How does a small antibody domain grip a site where greasy side chains lie among charged and polar ones? The target, a DUF7673 domain-containing protein from Burkholderiales, offered helices and loops with just that mixture, so a binder had to cover nonpolar surface without stranding polar groups. Nothing here was made or assayed: every structure and every effect on binding is a prediction.

Target: MAALCRLLKIAQGDSGQCRHVAGFLLSLYNGNRFKMDLTDFRCLDQAIFADCLAVLKMDYRPAMEVHCYFLNGGEIFEQLAADWNIRDYSLEVPR

Starting nanobody: QVQLQESGGGLVQAGGSLRLSCAASGRTDGIVTEGWFRQAPGKEREFVATIIDEVDLTYYTDSVKGRFTISRDNAKNTVYLQMNSLKPDDTAVYYCAALIVYEDEDGRDKADEYWGQGTQVTVSS

Structure prediction before any mutation:
Amino acid sequence: MAALCRLLKIAQGDSGQCRHVAGFLLSLYNGNRFKMDLTDFRCLDQAIFADCLAVLKMDYRPAMEVHCYFLNGGEIFEQLAADWNIRDYSLEVPR
Amino acid sequence: QVQLQESGGGLVQAGGSLRLSCAASGRTDGIVTEGWFRQAPGKEREFVATIIDEVDLTYYTDSVKGRFTISRDNAKNTVYLQMNSLKPDDTAVYYCAALIVYEDEDGRDKADEYWGQGTQVTVSS
Repeated sequence: MAALCRLLKIAQGDSGQCRHVAGFLLSLYNGNRFKMDLTDFRCLDQAIFADCLAVLKMDYRPAMEVHCYFLNGGEIFEQLAADWNIRDYSLEVPR
Repeated sequence: QVQLQESGGGLVQAGGSLRLSCAASGRTDGIVTEGWFRQAPGKEREFVATIIDEVDLTYYTDSVKGRFTISRDNAKNTVYLQMNSLKPDDTAVYYCAALIVYEDEDGRDKADEYWGQGTQVTVSS
């Protein structure tokens, strides 16, 4: 849980790592809408990568969704997607 | 198991300021997020501001960004909402809330929400 909070803080930054962390968190939040390229892990500092692994272990057999750890979890993750303009695969692409 | 007590509400003229306080007591370990919600007459309760305690990360609804500031005093287990440039549309009952994460009897994570009784904020034009 502490790792999840640390990753959220990193995702609010403005570097390339921060975007990758945002993508990671959003893919856990809603994997149908948000996809992660696993090679993005290669761009992360070791401590950040370790936090990602801790969250994956927590979410492997989840008791609750990652956004349910926060009072306004839905707003937090939707704002994160909007702030980074992360591609939302649930939207139809015109042919 | 957690009790939340709001204070600092009242009547203020448009453009004025108020500071709300929310003191937490009881079993405050395990609090993950704290914040403020508000409910105007005839409307649904809405999110105003929250803070994630461990990392001091703050979130605001769009209508209050730049005007309201949430903060914590860890020594007092108290969360504040500084409300500046108040508008008549900010008139509502403001509720303090806290979310606690704990393990249930099966060792699974659970979250429970705790709410204060509310404090009235009235902004006159």

Numbering runs sequentially along each chain, not by an antibody scheme, and residues belong to the binder unless marked as the target's. Each variant was built on the incumbent, the best design so far, and compared with it.

The first mutation, L99Y, replaced a CDR3 leucine that rested against target Y69 and L71. It underperformed in silico. The tyrosine added target F70, but T50 and V101 lost contacts, suggesting that the ring unsettled its surroundings.

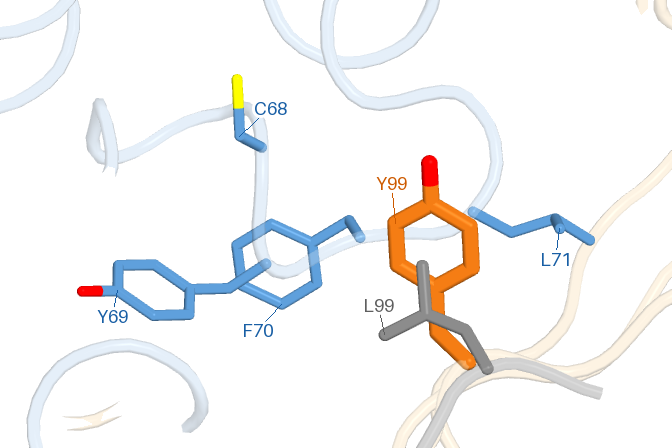
L99Y beside target Y69, F70 and L71, with the old side chain gray, the new one orange and target residues blue. These views use one predicted model apiece and draw its polar contacts as dashes; some don't hold up in repeat predictions, and the text doesn't count them.

A111F enlarged a CDR3 alanine lying against target M64. This was predicted to be severely damaging. The phenylalanine found no additional partner, while V101 lost target M64 and R108 lost target A63. The ring probably pushed the loop away.

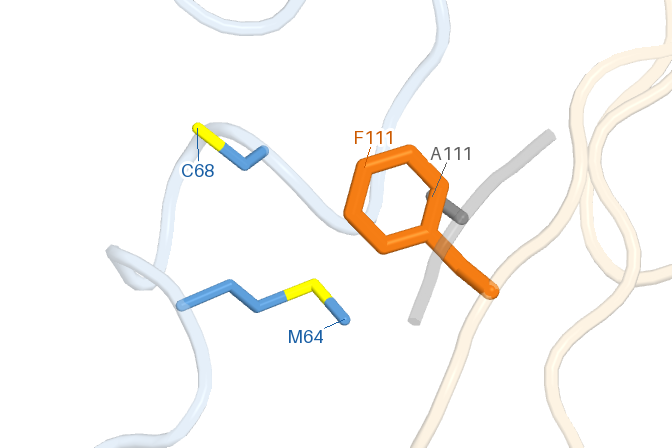
A111F with target M64 and C68.

D109N removed the charge from a CDR3 aspartate that touched and hydrogen-bonded to target Y69. The variant outperformed the starting design in silico and became the incumbent. N109 now bonded to that tyrosine through its backbone and reached target M58, while R108 gained a hydrogen bond to the backbone of target R61. A neutral but still polar group may be easier to bury here than a carboxylate.

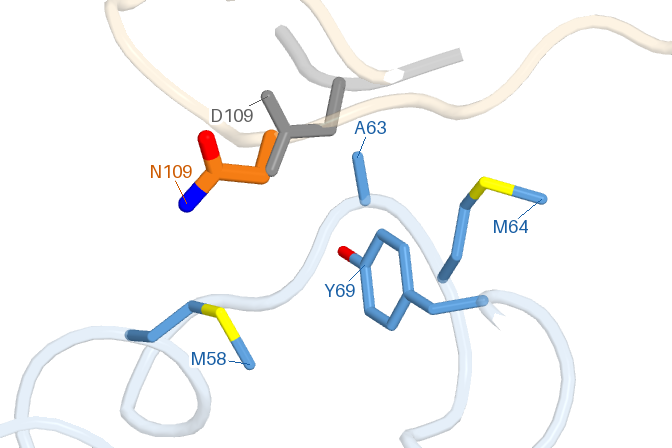
D109N among target M58, A63, M64 and Y69.

V32T and Y59N came together. In CDR1, V32 had touched target M1; in CDR2, Y59 had hydrogen-bonded to target Q12 and leaned on it and on target I76. The pair was predicted to be damaging. T32 kept its contact and N59 kept the bond, but packed only against target I76. Losing the ring's broad surface may have mattered, though neither mutation was isolated.

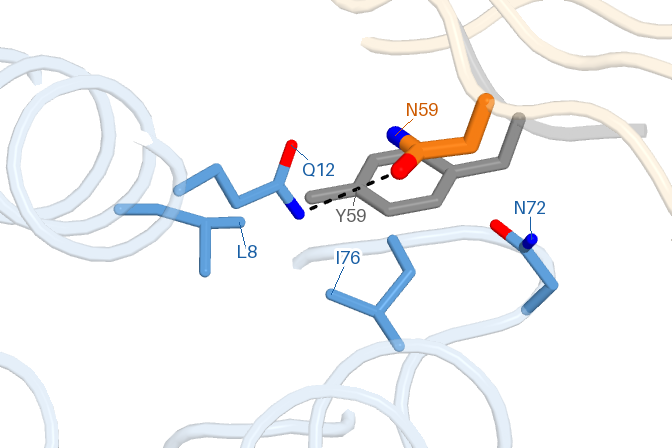
Y59N near target L8, Q12 and I76.

Next, K110R and A111L altered CDR3 neighbors, the lysine touching target A63 and the alanine target M64 and Y69. Together they underperformed in silico. R110 only grazed target M64, and L111 lost target Y69. Crowding at 111 would fit the phenylalanine result, but the arginine could share the blame.

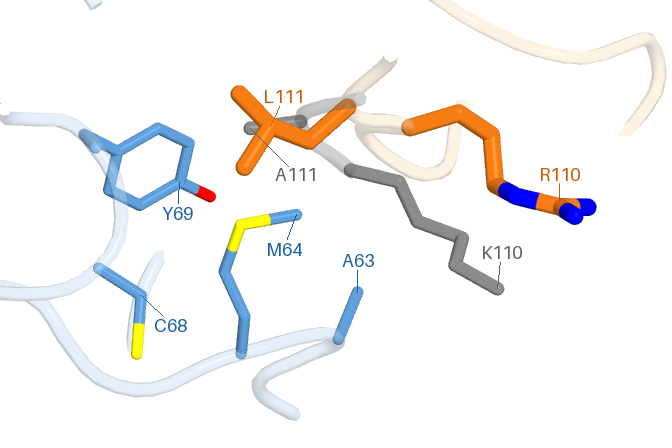
K110R and A111L beside target A63, M64 and Y69.

L99Y was then applied with N109 present, where the leucine contacted target Y69, F70 and L71. The prediction was again that it was damaging. The tyrosine kept those partners and hydrogen-bonded to the backbone of target C68, yet A97 lost target L71. An added bond evidently need not repay the disturbance from a larger side chain.

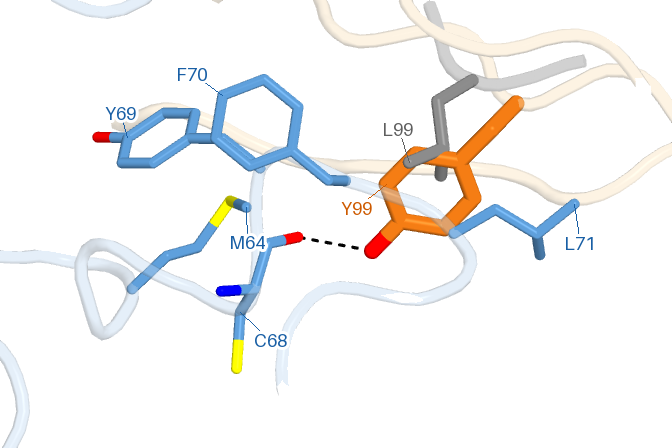
L99Y with target C68, Y69, F70 and L71.

G35Y put a ring on a CDR1 glycine that only brushed target L71. It underperformed by a wide margin in silico. Y35 reached target F70 and L71 and bonded to the latter's backbone, but T33 and A97 lost that leucine. The space beside the glycine probably let target L71 settle in.

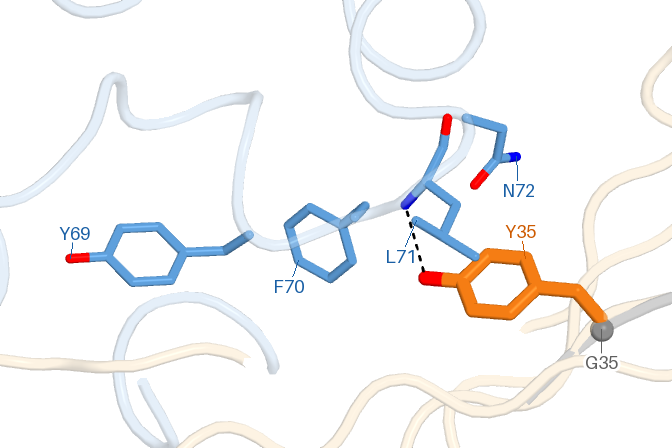
G35Y against target F70, L71 and N72.

Y59V was paired with R108Y. Y59 had engaged target Q12 and I76, while R108 touched target R61 and A63 and bonded to the former's backbone. The combination was predicted to be highly damaging. V59 scarcely reached its partners, and Y108 retained only target A63. Both positions lost a hydrogen bond, so either could be responsible.

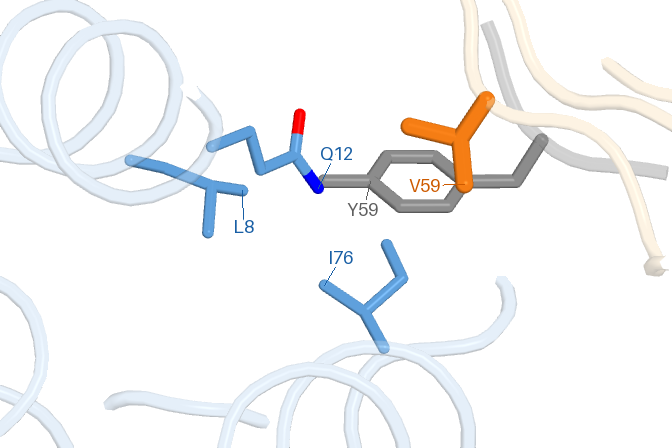
Y59V near target L8, Q12 and I76.

G35I placed a branched aliphatic side chain on the glycine skirting target L71. The variant fell far short of the incumbent in silico. No reliable binding arrangement emerged, so there were no contacts to interpret, although a lack of room was plausible.

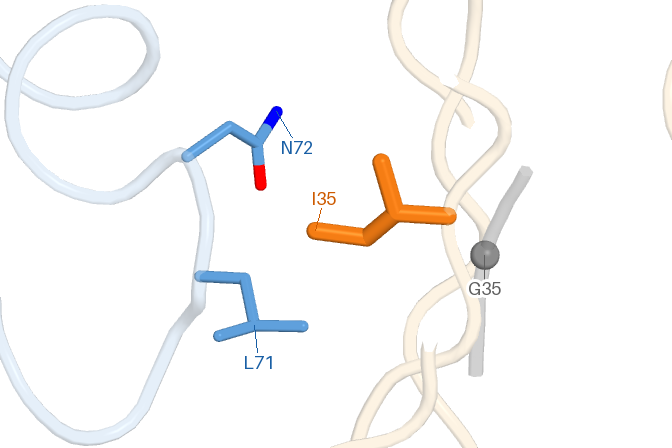
G35I with target L71 and N72.

V32W and N109V changed the valine touching target M1 and the asparagine engaging target M58 and Y69. This variant underperformed in silico. W32 found no stable partner, and V109 traded its contacts, including the backbone bond, for target A63. Added hydrophobicity apparently achieved little without a fit, though the two effects could not be separated.

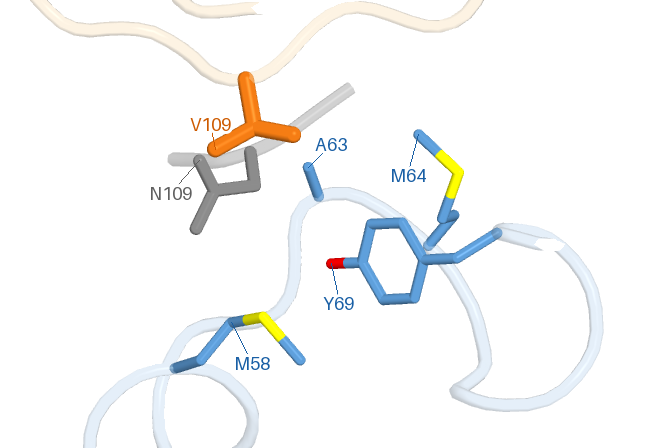
N109V among target M58, A63, M64 and Y69.

E34V and V55W followed. E34, in CDR1, had hardly met target L71, whereas V55, in CDR2, lay against target C5, R6 and K9, bonding to the lysine through its backbone. The predicted damage was large. V34 remained marginal, while W55 kept target C5 and added A2 but lost the rest. Tryptophan may have been too bulky for this helix face, though E34V could also have contributed.

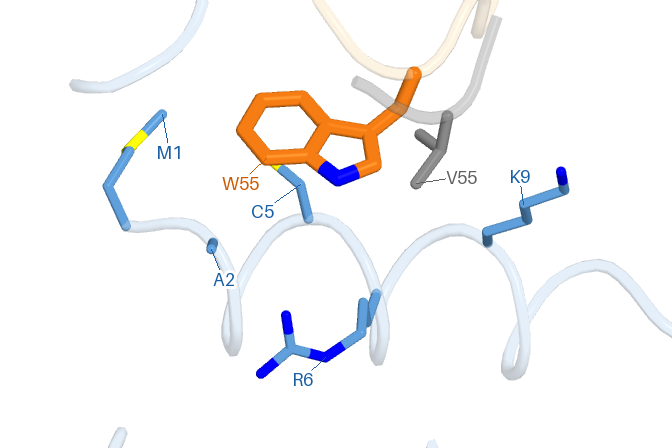
V55W along target A2, C5, R6 and K9.

R108Q shortened and neutralized the arginine that touched target A63 and bonded to the backbone of target R61. It was predicted to be damaging. The glutamine kept only target A63, and the N109 backbone bond also disappeared. Polarity alone seemed insufficient without arginine's reach or charge.

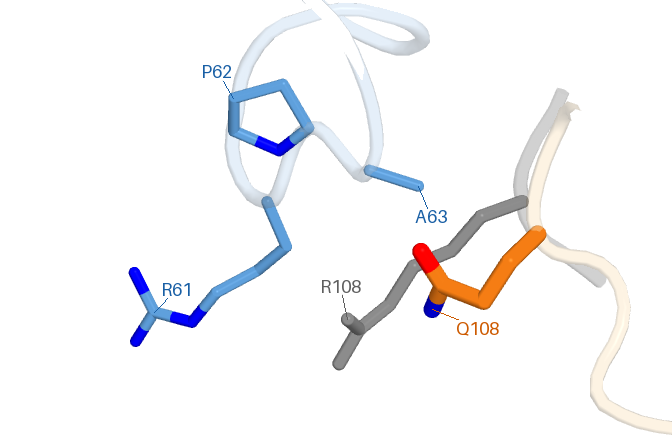
R108Q beside target R61, P62 and A63.

R108M offered a flexible, nonpolar substitute for the same arginine at target R61 and A63. In silico, it too underperformed. Like tyrosine and glutamine, methionine lost target R61, which suggested that the guanidinium group helped tether this loop.

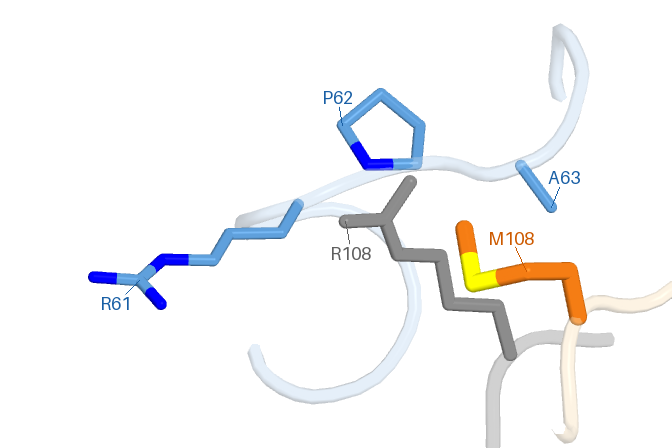
R108M beside target R61, P62 and A63.

G35L tried leucine in place of the glycine at the edge of target L71. Severe damage was predicted, and the model gave no trustworthy placement of the binder. With tyrosine, isoleucine and leucine all faring badly, the simplest inference was that large side chains did not fit.

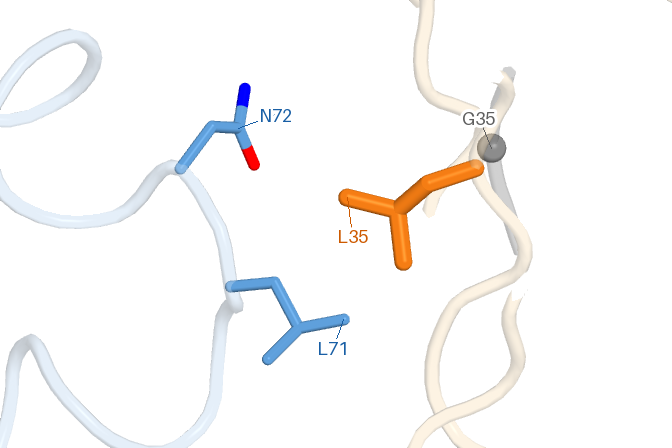
G35L with target L71 and N72.

T33M lengthened a CDR1 threonine that contacted target F70 and L71. The variant underperformed the incumbent in silico. Methionine kept both partners and T50 even gained contacts, so the interface offered no clear explanation.

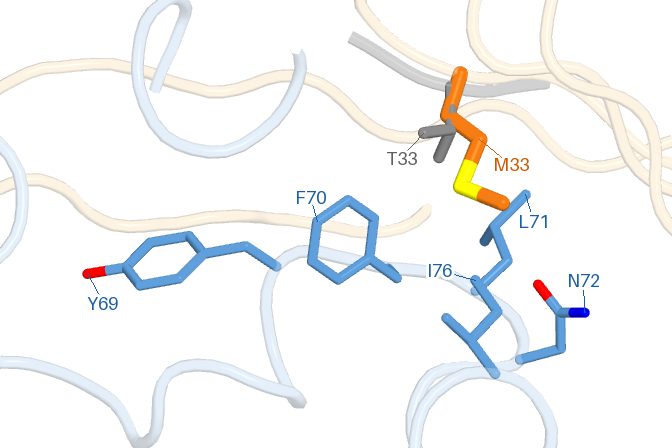
T33M near target Y69, F70 and L71.

V32N and L57F were introduced together, replacing the valine at target M1 and a CDR2 leucine resting on target L8 and Q12. The pair was predicted to be advantageous and became the incumbent. N32 added a hydrogen bond to the backbone of target Y69. F57 extended to target K9 and I76, and the backbones of D56 and T58 bonded to target K9 and Q12, respectively. A ring spanning two helices plausibly helped, but neither mutation could be credited alone.

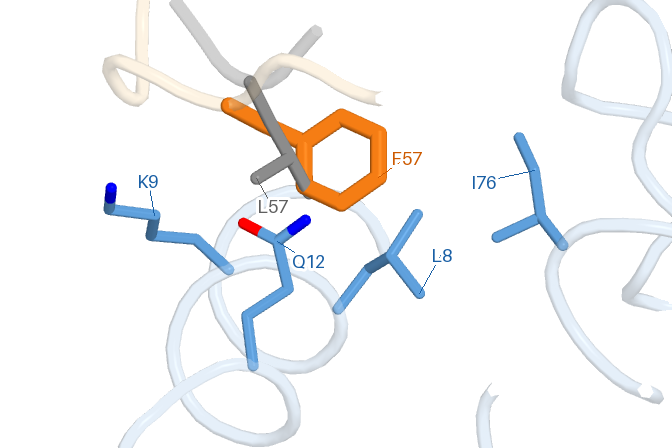
L57F among target L8, K9, Q12 and I76.

V101Y enlarged a CDR3 valine that touched target Y69. It outperformed the incumbent in silico and was carried forward. The tyrosine added target M1 and bonded to the backbone of target Y69, while N32 lost its bond there. This position apparently had room for a ring and a partner for its hydroxyl.

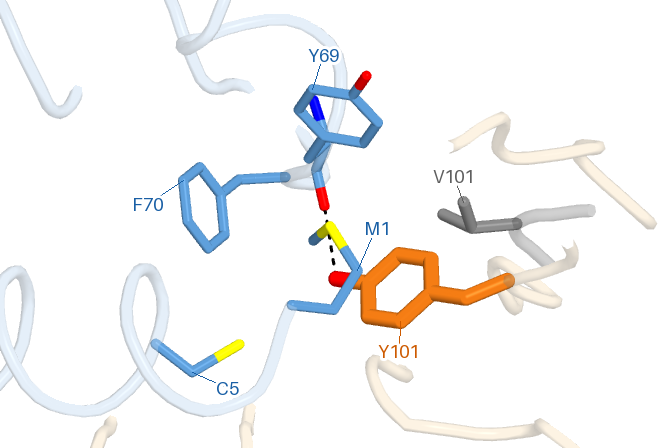
Y101, introduced by V101Y, with target M1, C5, Y69 and F70.

I52Y replaced a CDR2 isoleucine lying against target C5 and F70. The mutation was predicted to be strongly damaging. Y52 lost target F70, F57 lost target I76, and the T58 backbone bond vanished. The larger ring probably displaced CDR2 from a snug fit.

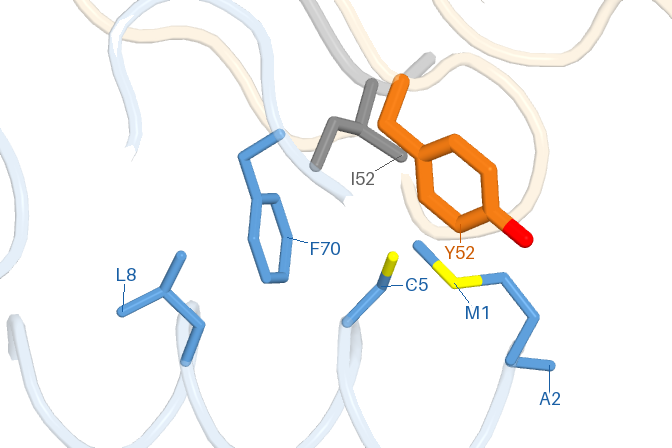
I52Y near target C5, L8 and F70.

D56E lengthened a CDR2 aspartate whose backbone bonded to target K9. It was predicted to be tolerated, with essentially no change, and the incumbent stayed. Glutamate preserved the bond, as might be expected for a main-chain interaction.

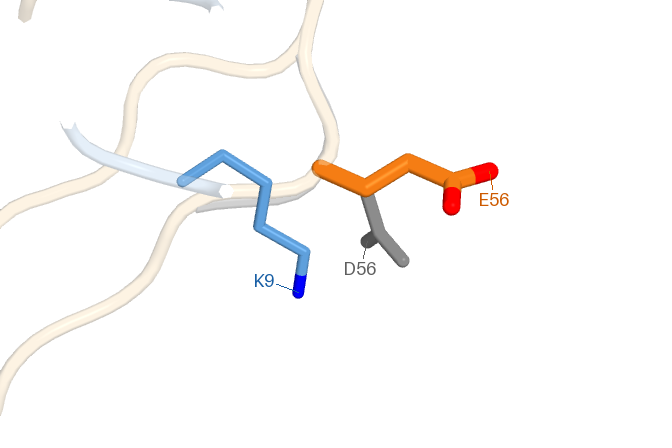
D56E beside target K9.

The best design carried V32N, L57F, V101Y and D109N. It far outperformed the starting nanobody in silico, and its interface was modelled with confidence.

Final design: QVQLQESGGGLVQAGGSLRLSCAASGRTDGINTEGWFRQAPGKEREFVATIIDEVDFTYYTDSVKGRFTISRDNAKNTVYLQMNSLKPDDTAVYYCAALIYYEDEDGRNKADEYWGQGTQVTVSS

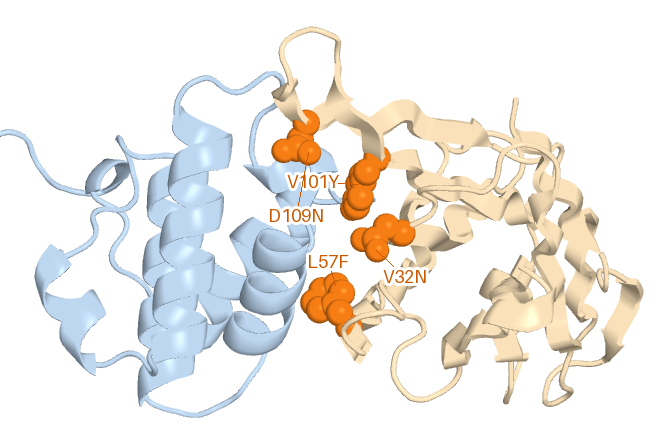
The final complex, with the target pale blue, the binder pale orange and side chains that differ from the start as orange spheres.

For this target, the predictions favor a close nonpolar fit around its Y69, F70 and L71, supplied by T33, F37, I52, A97 and L99, with glycine leaving room at 35. Along the target helices, they favor compact V55, aromatic side chains at 57 and 59, and backbone hydrogen bonds from 56 and 58, although the evidence at 55, 57 and 59 came from paired mutations. N32 arrived with F57 and held no steady contact in the final model, so its value remains uncertain.

In CDR3, the predictions favor tyrosine at 101 to reach target M1 and Y69, arginine at 108 to reach the target R61 backbone, neutral asparagine at 109, and a small residue at 111 against target M64. They argue against bulk at 35, 52, 99 and 111, methionine at 33, and giving up R108. Larger side chains appear useful only where they extend the interface without dislodging their neighbors.